The target is a Cupin type-2 domain-containing protein.

Target sequence: MFRAERPWEALDIARIDGATVRLHWTDQPYVWHTNDGVEVFAVLDGVVEMHVRIDGDVQRVRLEAGDVFRADEGDEHAAHPVGEARILVIERAGSP

Starting minibinder: GSTINMLVLKGDTVMMAVHMRREFVDPVLKLIEDFFKDYPKIDYKAERKYKHVVLQIWGKNAEKVMKKFKKKLKKLLKKLEKAAQ

Backbone model:
């Protein structure tokens, strides 16, 4: 099972028509940020508490293994693992 | 305008997300490269996204160093915002 030395380190799985597919390992939260476009976040192992802005308020959404979360352009969120988590992330590539 | 979010993590680790106009991404990446040359004991990784950059740094005094970087980043972004008008 994939494990890394630093939080949010990733294996580059694929690049498909301008989208990247990466497998991340983490045991610490991600920094709050605003999405540039569509992002798909699938929990493969562990639990992630997603902090998301909904109608001006920050809500916490629990994601367990097998759950899929989608963010759209302009959405704000930060992922908070509960212990260790392995997450597949699909999003627009940062450069051509 | 531009936004900056900073998160202090365990293990002398700091993460920053900078959301900005797409044309500012390359100047910000250049600033990161130039700034951290002066801090060889700090490891860093900058990830280019479409309209944001995520910067992670690791090392002793990482929080203090990232705060110094944040000040320079704010100055650059103000300059770029003004020039883009």
């Amino acid at each position: 099972m994939f494990r890394a030395e630093r939080p949010w380190e990733a294996l580059d799985i694929a690049r498909i028509d301008g989208a990247t597919v990466r497998l991340h390992w983490t045991d610490q939260p991600y920094v709050w940020h605003t999405n540039d476009g569509v992002e798909v976040f699938a929990v493969l192992d562990g639990v992630v508490e997603m902090h998301v802005r909904i109608d001006g308020d920050v809500q916490r959404v629990r994601l367990e293994a097998g759950d899929v979360f989608r963010a759209d352009e302009g959405d704000e969120h930060a992922a908070h693992p509960v212990g260790e988590a392995r997450i597949l992330v699909i999003e627009r590539a940062g450069s051509p | 305008g531009s936004t900056i979010n900073m998160l202090v993590l365990k293990g002398d680790t700091v993460m920053m997300a900078v959301h900005m106009r797409r044309e500012f991404v390359d100047p910000v990446l250049k600033l990161i490269e130039d700034f951290f040359k002066d801090y060889p004991k700090i490891d860093y990784k900058a990830e280019r996204k479409y309209k944001h950059v995520v910067l992670q740094i690791w090392g002793k005094n990482a929080e203090k160093v990232m705060k110094k970087f944040k000040k320079k980043l704010k100055k650059l972004l103000k300059k770029l915002e003004k020039a883009a008008q």

All structures and binding effects described here are computed predictions, not measurements.

What happens when the binder's strands receive N5L+L7W+H52L? Predicted affinity decreases sharply, and the candidate cannot be placed reliably on the target. In the starting design, Asn5 hydrogen-bonds to the backbone of target Trp32, Leu7 rests on target Pro29, Tyr30 and Val31, and His52 hydrogen-bonds to target Asp36. Leucine side chains cannot make those bonds, and tryptophan may be too bulky.

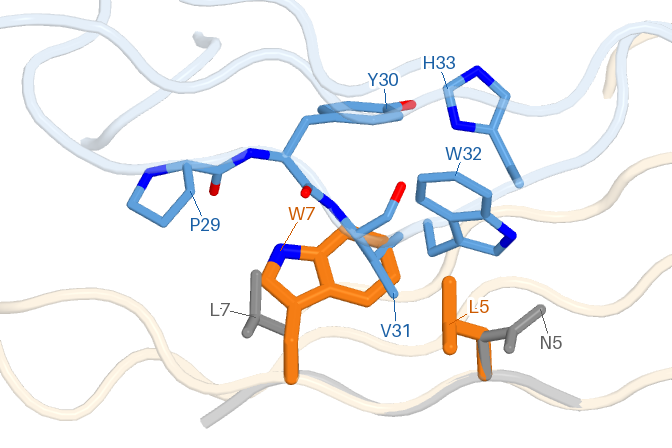
L7W and N5L are overlaid on the earlier pose beside target Pro29 to His33, with old side chains gray, new ones orange and target residues blue. These views use one predicted model apiece and draw its polar contacts as dashes; the discussion ignores those that don't recur across predictions.

How does R48P+K49V+H52P fare? It is expected to be a much weaker binder. Binder Arg48 no longer lies against target Gly94 and Ser95, Lys49's salt bridge to target Glu91 goes, and both His52 and Tyr50 give up hydrogen bonds to target Asp36. Proline lacks a backbone NH and suits strands poorly, so the new prolines may distort this region.

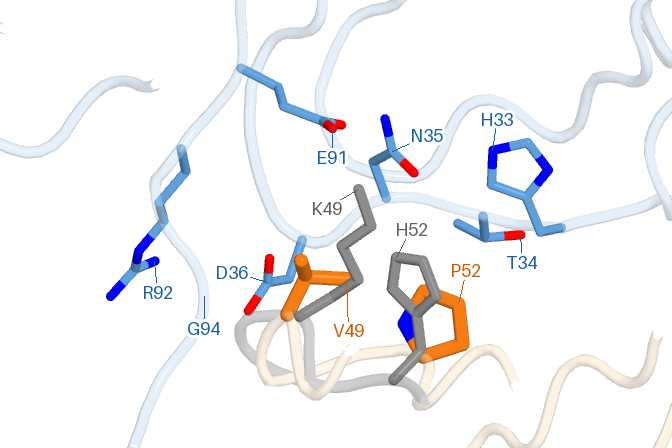
K49V and H52P are shown with target Thr34, Asp36, Glu91 and Arg92.

What does L7M+M16L do? Predicted binding is reduced. Binder Met7 covers target Pro29, Tyr30 and Val31 just as leucine does, while position 16 only grazes Val31 with either side chain. The contacts offer no clear explanation, although flexible methionine may cost more to hold in place.

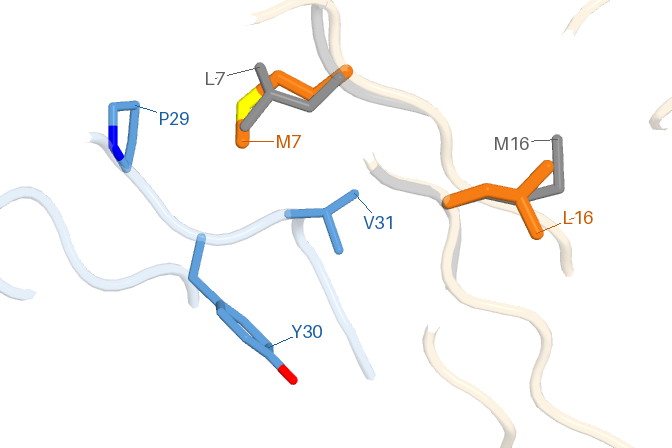
L7M and M16L appear beside target Pro29, Tyr30 and Val31.

Does E47D+Y50R change the picture? Predicted binding is essentially unchanged, and the starting design remains the current lead. Shortening binder Glu47 removes a salt bridge to target Arg22, but also a close approach to the like-charged target Glu91. Binder Arg50 keeps the backbone hydrogen bond to target Asp36 while bringing positive charge near target Arg92. Gains and losses may cancel.

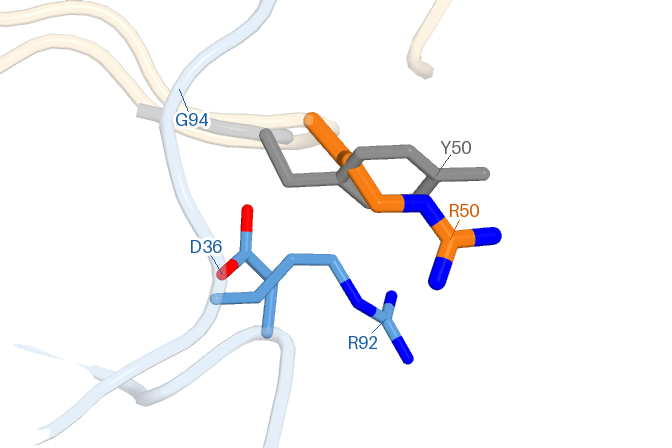
Y50R is shown with target Asp36, Arg92 and Gly94.

What follows from L7H+L9M+R22M? The candidate underperforms in silico. Binder His7 loses leucine's contact with target Tyr30, and Met9 trades target Pro29 for Pro7. In the binder's first helix, Arg22 only brushes target Gly94, and methionine finds no stable partner. A poorer fit to the nonpolar patch around Pro29 is a plausible cause.

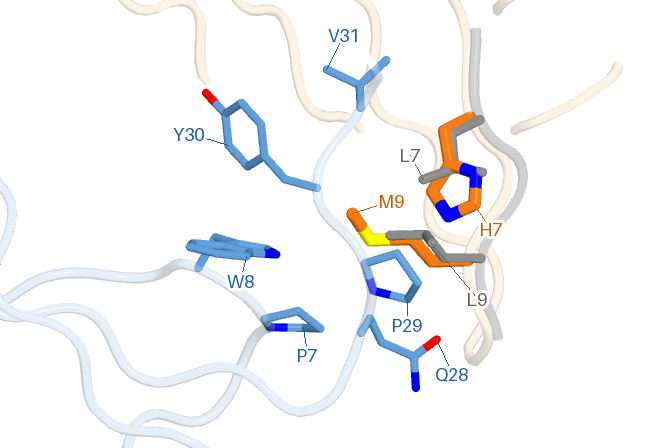
L7H and L9M are shown near target Pro7 and Gln28 to Val31.

How do the aromatic mutations K10Y+R48F perform? They are predicted to diminish binding greatly. Binder loop position 10 keeps its backbone hydrogen bond to target Gln28, and Phe48 still lies on target Gly94 and Ser95. The losses, perhaps indirect effects, come elsewhere: binder His52 stops packing against target Asp36, and Gln56 loses its hydrogen bond to the backbone of target Pro7.

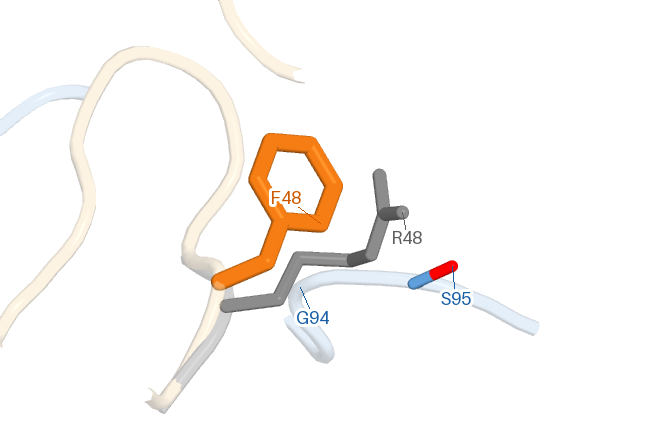
R48F appears beside target Gly94 and Ser95.

What comes of R21K+E47D? Predicted affinity increases, and both mutations are carried forward in the current lead. Binder loop position 21 has no lasting target contact before or after. This time Asp47 keeps the salt bridge to target Arg22 while staying clear of target Glu91, which may preserve attraction and ease repulsion. Binder Lys49 also settles against Glu91, and His52 adds a backbone hydrogen bond to target Asp36. Neither mutation is tested alone, so the credit belongs to the pair.

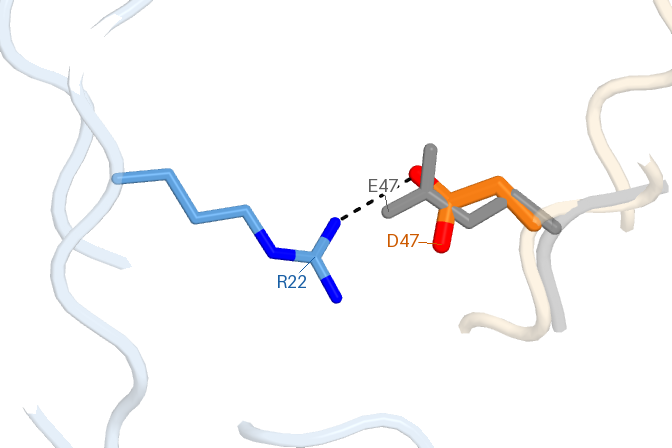
E47D is shown with target Arg22.

Where does K10R+M16I+R22M leave the design? Predicted binding is greatly reduced. Binder Arg10 adds a salt bridge to target Asp27 and further hydrogen bonding there and at Gln28, while Ile16 remains peripheral. Met22, however, forfeits the hydrogen bond that binder Arg22 makes to the backbone of target Gly94 in the current lead. That loss may contribute, and the added polar contacts evidently do not guarantee a better prediction.

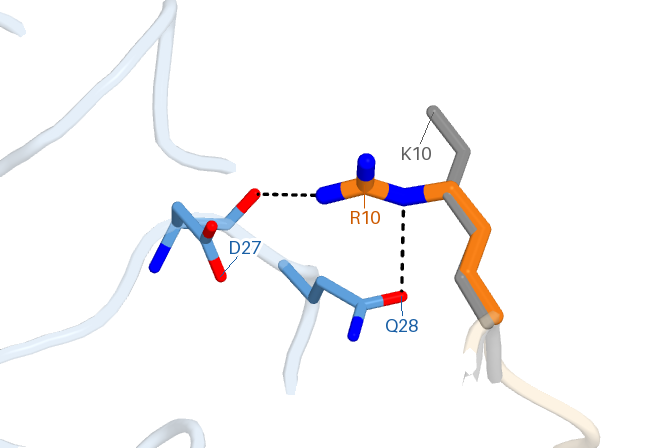
K10R appears beside target Asp27 and Gln28.

What is the effect of L9A+K10H? The candidate is expected to be a far weaker binder. Alanine is too short to reproduce binder Leu9's packing on target Gln28 and Pro29. His10 still touches Gln28 but lacks the backbone hydrogen bond, so the binder probably holds this target loop more loosely.

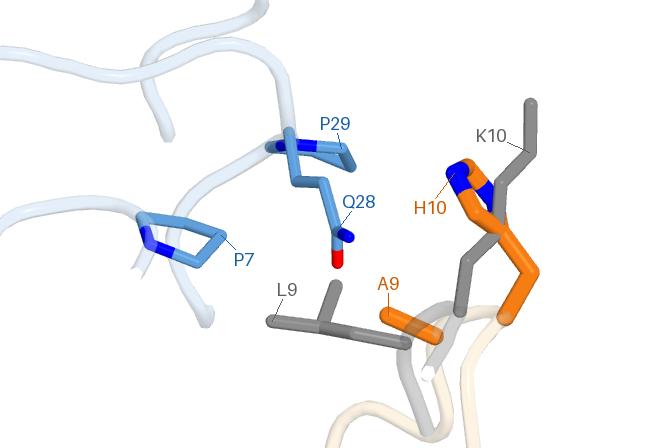
L9A and K10H are shown with target Pro7, Gln28 and Pro29.

How does L9I+Q56D compare? It underperforms badly in silico. Isoleucine branches closer to the backbone than leucine and misses target Pro29, while binder Lys10 loses its backbone bond to target Gln28. On the binder's fourth strand, Asp56 drops glutamine's hydrogen bond to the backbone of target Pro7, as expected for a carboxylate that cannot donate one.

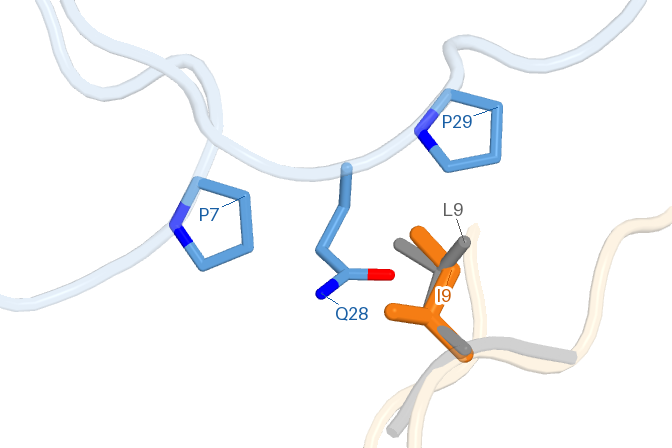
L9I is shown near target Pro7, Gln28 and Pro29.

What does K10Y+D47I bring? Predicted affinity decreases steeply. Binder Tyr10 keeps the backbone bond to target Gln28 but no longer packs against it, and uncharged Ile47 cannot form aspartate's salt bridge to target Arg22. Binder Met15 also leaves target Trp8. Both K10Y candidates fare poorly in silico, which casts suspicion on tyrosine without isolating it.

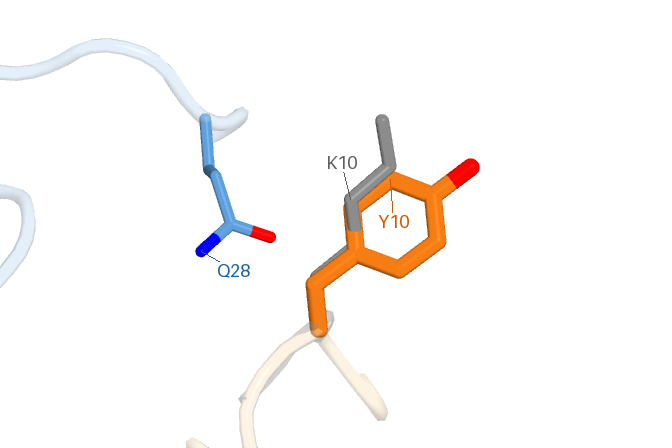
K10Y appears beside target Gln28.

What happens with N5T+L7Y+H52K? These mutations are predicted to diminish binding severely. Binder Thr5 preserves the contacts with target Trp32, and Tyr7 extends leucine's reach to target Trp32 and Ala78. Lys52 bonds to the backbone of target Thr34 but surrenders histidine's hydrogen bonds to target Asp36, and binder Ala17 leaves target Val31. The wider footprint apparently cannot make up for these losses.

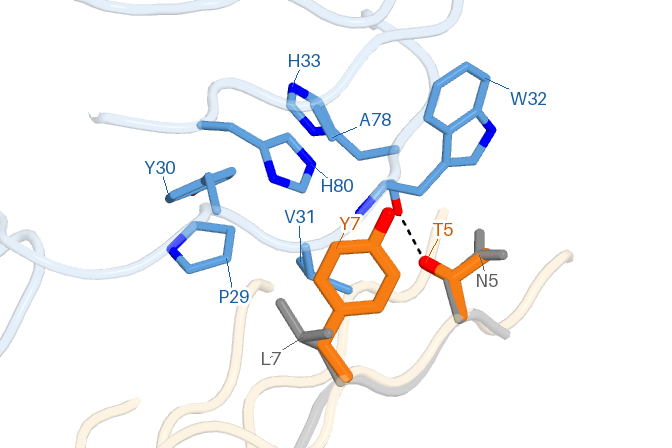
L7Y and N5T are shown with target Pro29 to His33, Ala78 and His80.

How does the design respond to H19Q+R48Y+Y50S? Predicted binding is reduced. On the binder's second strand, Gln19 loses histidine's contact with target His33 and its bond to the backbone of target Thr34. Tyr48 leaves target Gly94, and Ser50 gains a hydrogen bond to target Asp36 but gives up tyrosine's packing on Asp36 and Arg92. Binder Asp47's salt bridge also disappears, so the cost is probably shared.

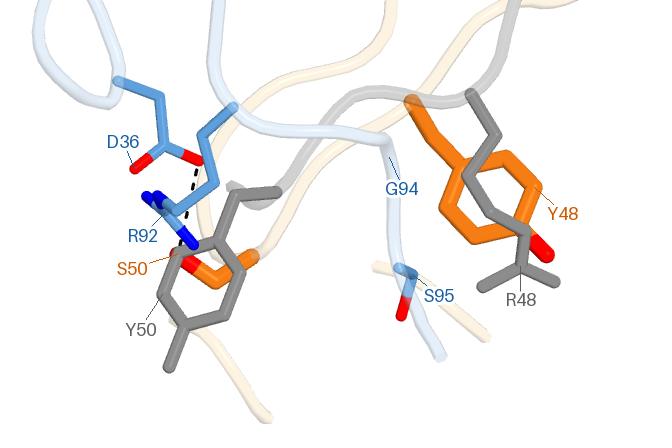
Y50S and R48Y appear with target Asp36, Arg92, Gly94 and Ser95.

What results from N5S+H19S+R48Y? The candidate is expected to be a much weaker binder. Ser5 maintains the contacts with target Trp32, but little Ser19 hardly reaches target Thr34, and Tyr48 again touches only target Ser95. Salt bridges from binder Asp47 to target Arg22 and from binder Lys51 to target Glu73 vanish, suggesting a disturbance beyond the mutated positions.

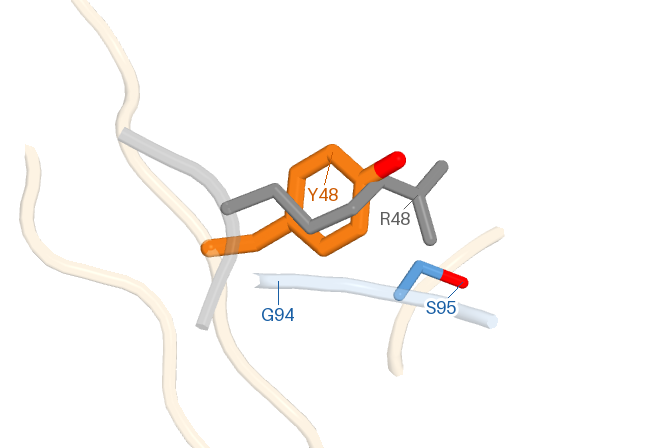
R48Y is shown beside target Gly94 and Ser95.

How does A17I+H19V turn out? Predicted affinity decreases substantially. Binder Ile17 adds target Tyr30 and His33 to alanine's contact with Val31, but Val19 cannot replace histidine's hydrogen bond to target Thr34. Binder Asn5 and Val54 stop packing on target Trp32 and Tyr30, respectively, and His52 loses its backbone bond to target Asp36. Isoleucine may be wedging the surfaces apart.

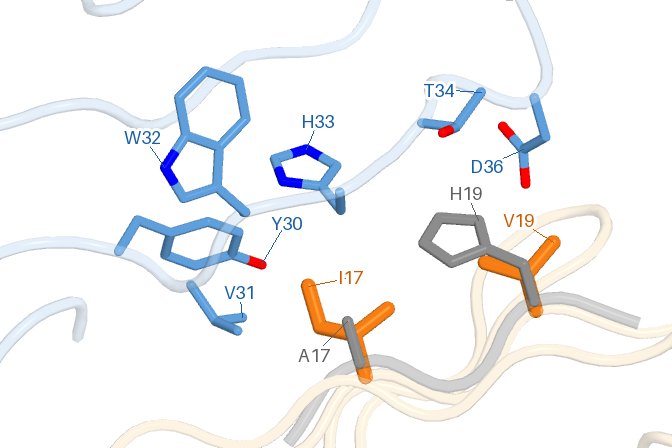
A17I and H19V appear with target Tyr30 to Thr34 and Asp36.

What about K45N+N61D+K70E? The candidate outperforms the current lead in silico, and all three mutations are kept. These binder positions, in a strand, a loop and a helix, make no persistent target contact before or after. Elsewhere, binder Thr13 and Gln56 gain hydrogen bonds to target Arg6 as Asp43 loses its salt bridge to it, and Arg48 bonds to the backbone of target Gly94. The mutations make the binder less positive, but the contacts do not explain how they act.

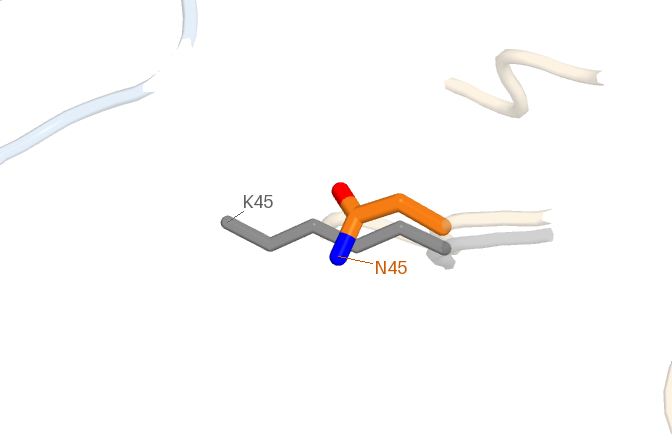
K45N is shown with no target residue close enough to be drawn.

The best design overall carries R21K+K45N+E47D+N61D+K70E and is expected to be a much stronger binder than the starting design, with a confidently modelled interface.

Final sequence: GSTINMLVLKGDTVMMAVHMKREFVDPVLKLIEDFFKDYPKIDYNADRKYKHVVLQIWGKDAEKVMKKFEKKLKKLLKKLEKAAQ

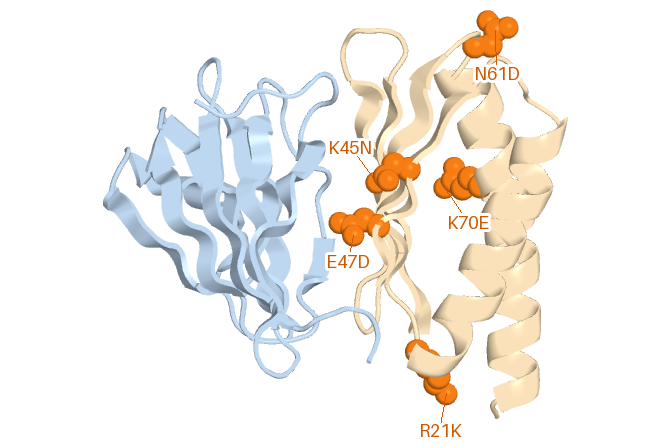
The final complex shows the target in pale blue and the binder in pale orange, with side chains changed from the start as orange spheres.

The predictions favor a close, mostly nonpolar fit to the target stretch from Gln28 to Trp32. That means leucines at binder positions 7 and 9, a small residue at 17, and support from Asn5, Met15 and Val54, with Lys10 holding Gln28 through its backbone. Around target Thr34 and Asp36, they favor histidines at binder positions 19 and 52 and backbone hydrogen bonds from the turn spanning Tyr50 to His52.

Around these patches, the preferred design pairs opposite charges: binder Asp47 with target Arg22, Lys49 with target Glu91, and Lys51 with target Glu73. Binder Arg48 lies along target Gly94 and Ser95, while Thr13, Gln56 and Trp58 meet target Arg6.

The predictions disfavor candidates with prolines in the binding strands, aromatic residues at binder positions 7, 10 or 48, or replacements for Leu9, His19 or His52. Because mutations always come in groups, these are trends rather than isolated effects. The favored designs preserve the existing packing and hydrogen-bonding side chains, and differ by one shortened acid and by changes away from the interface.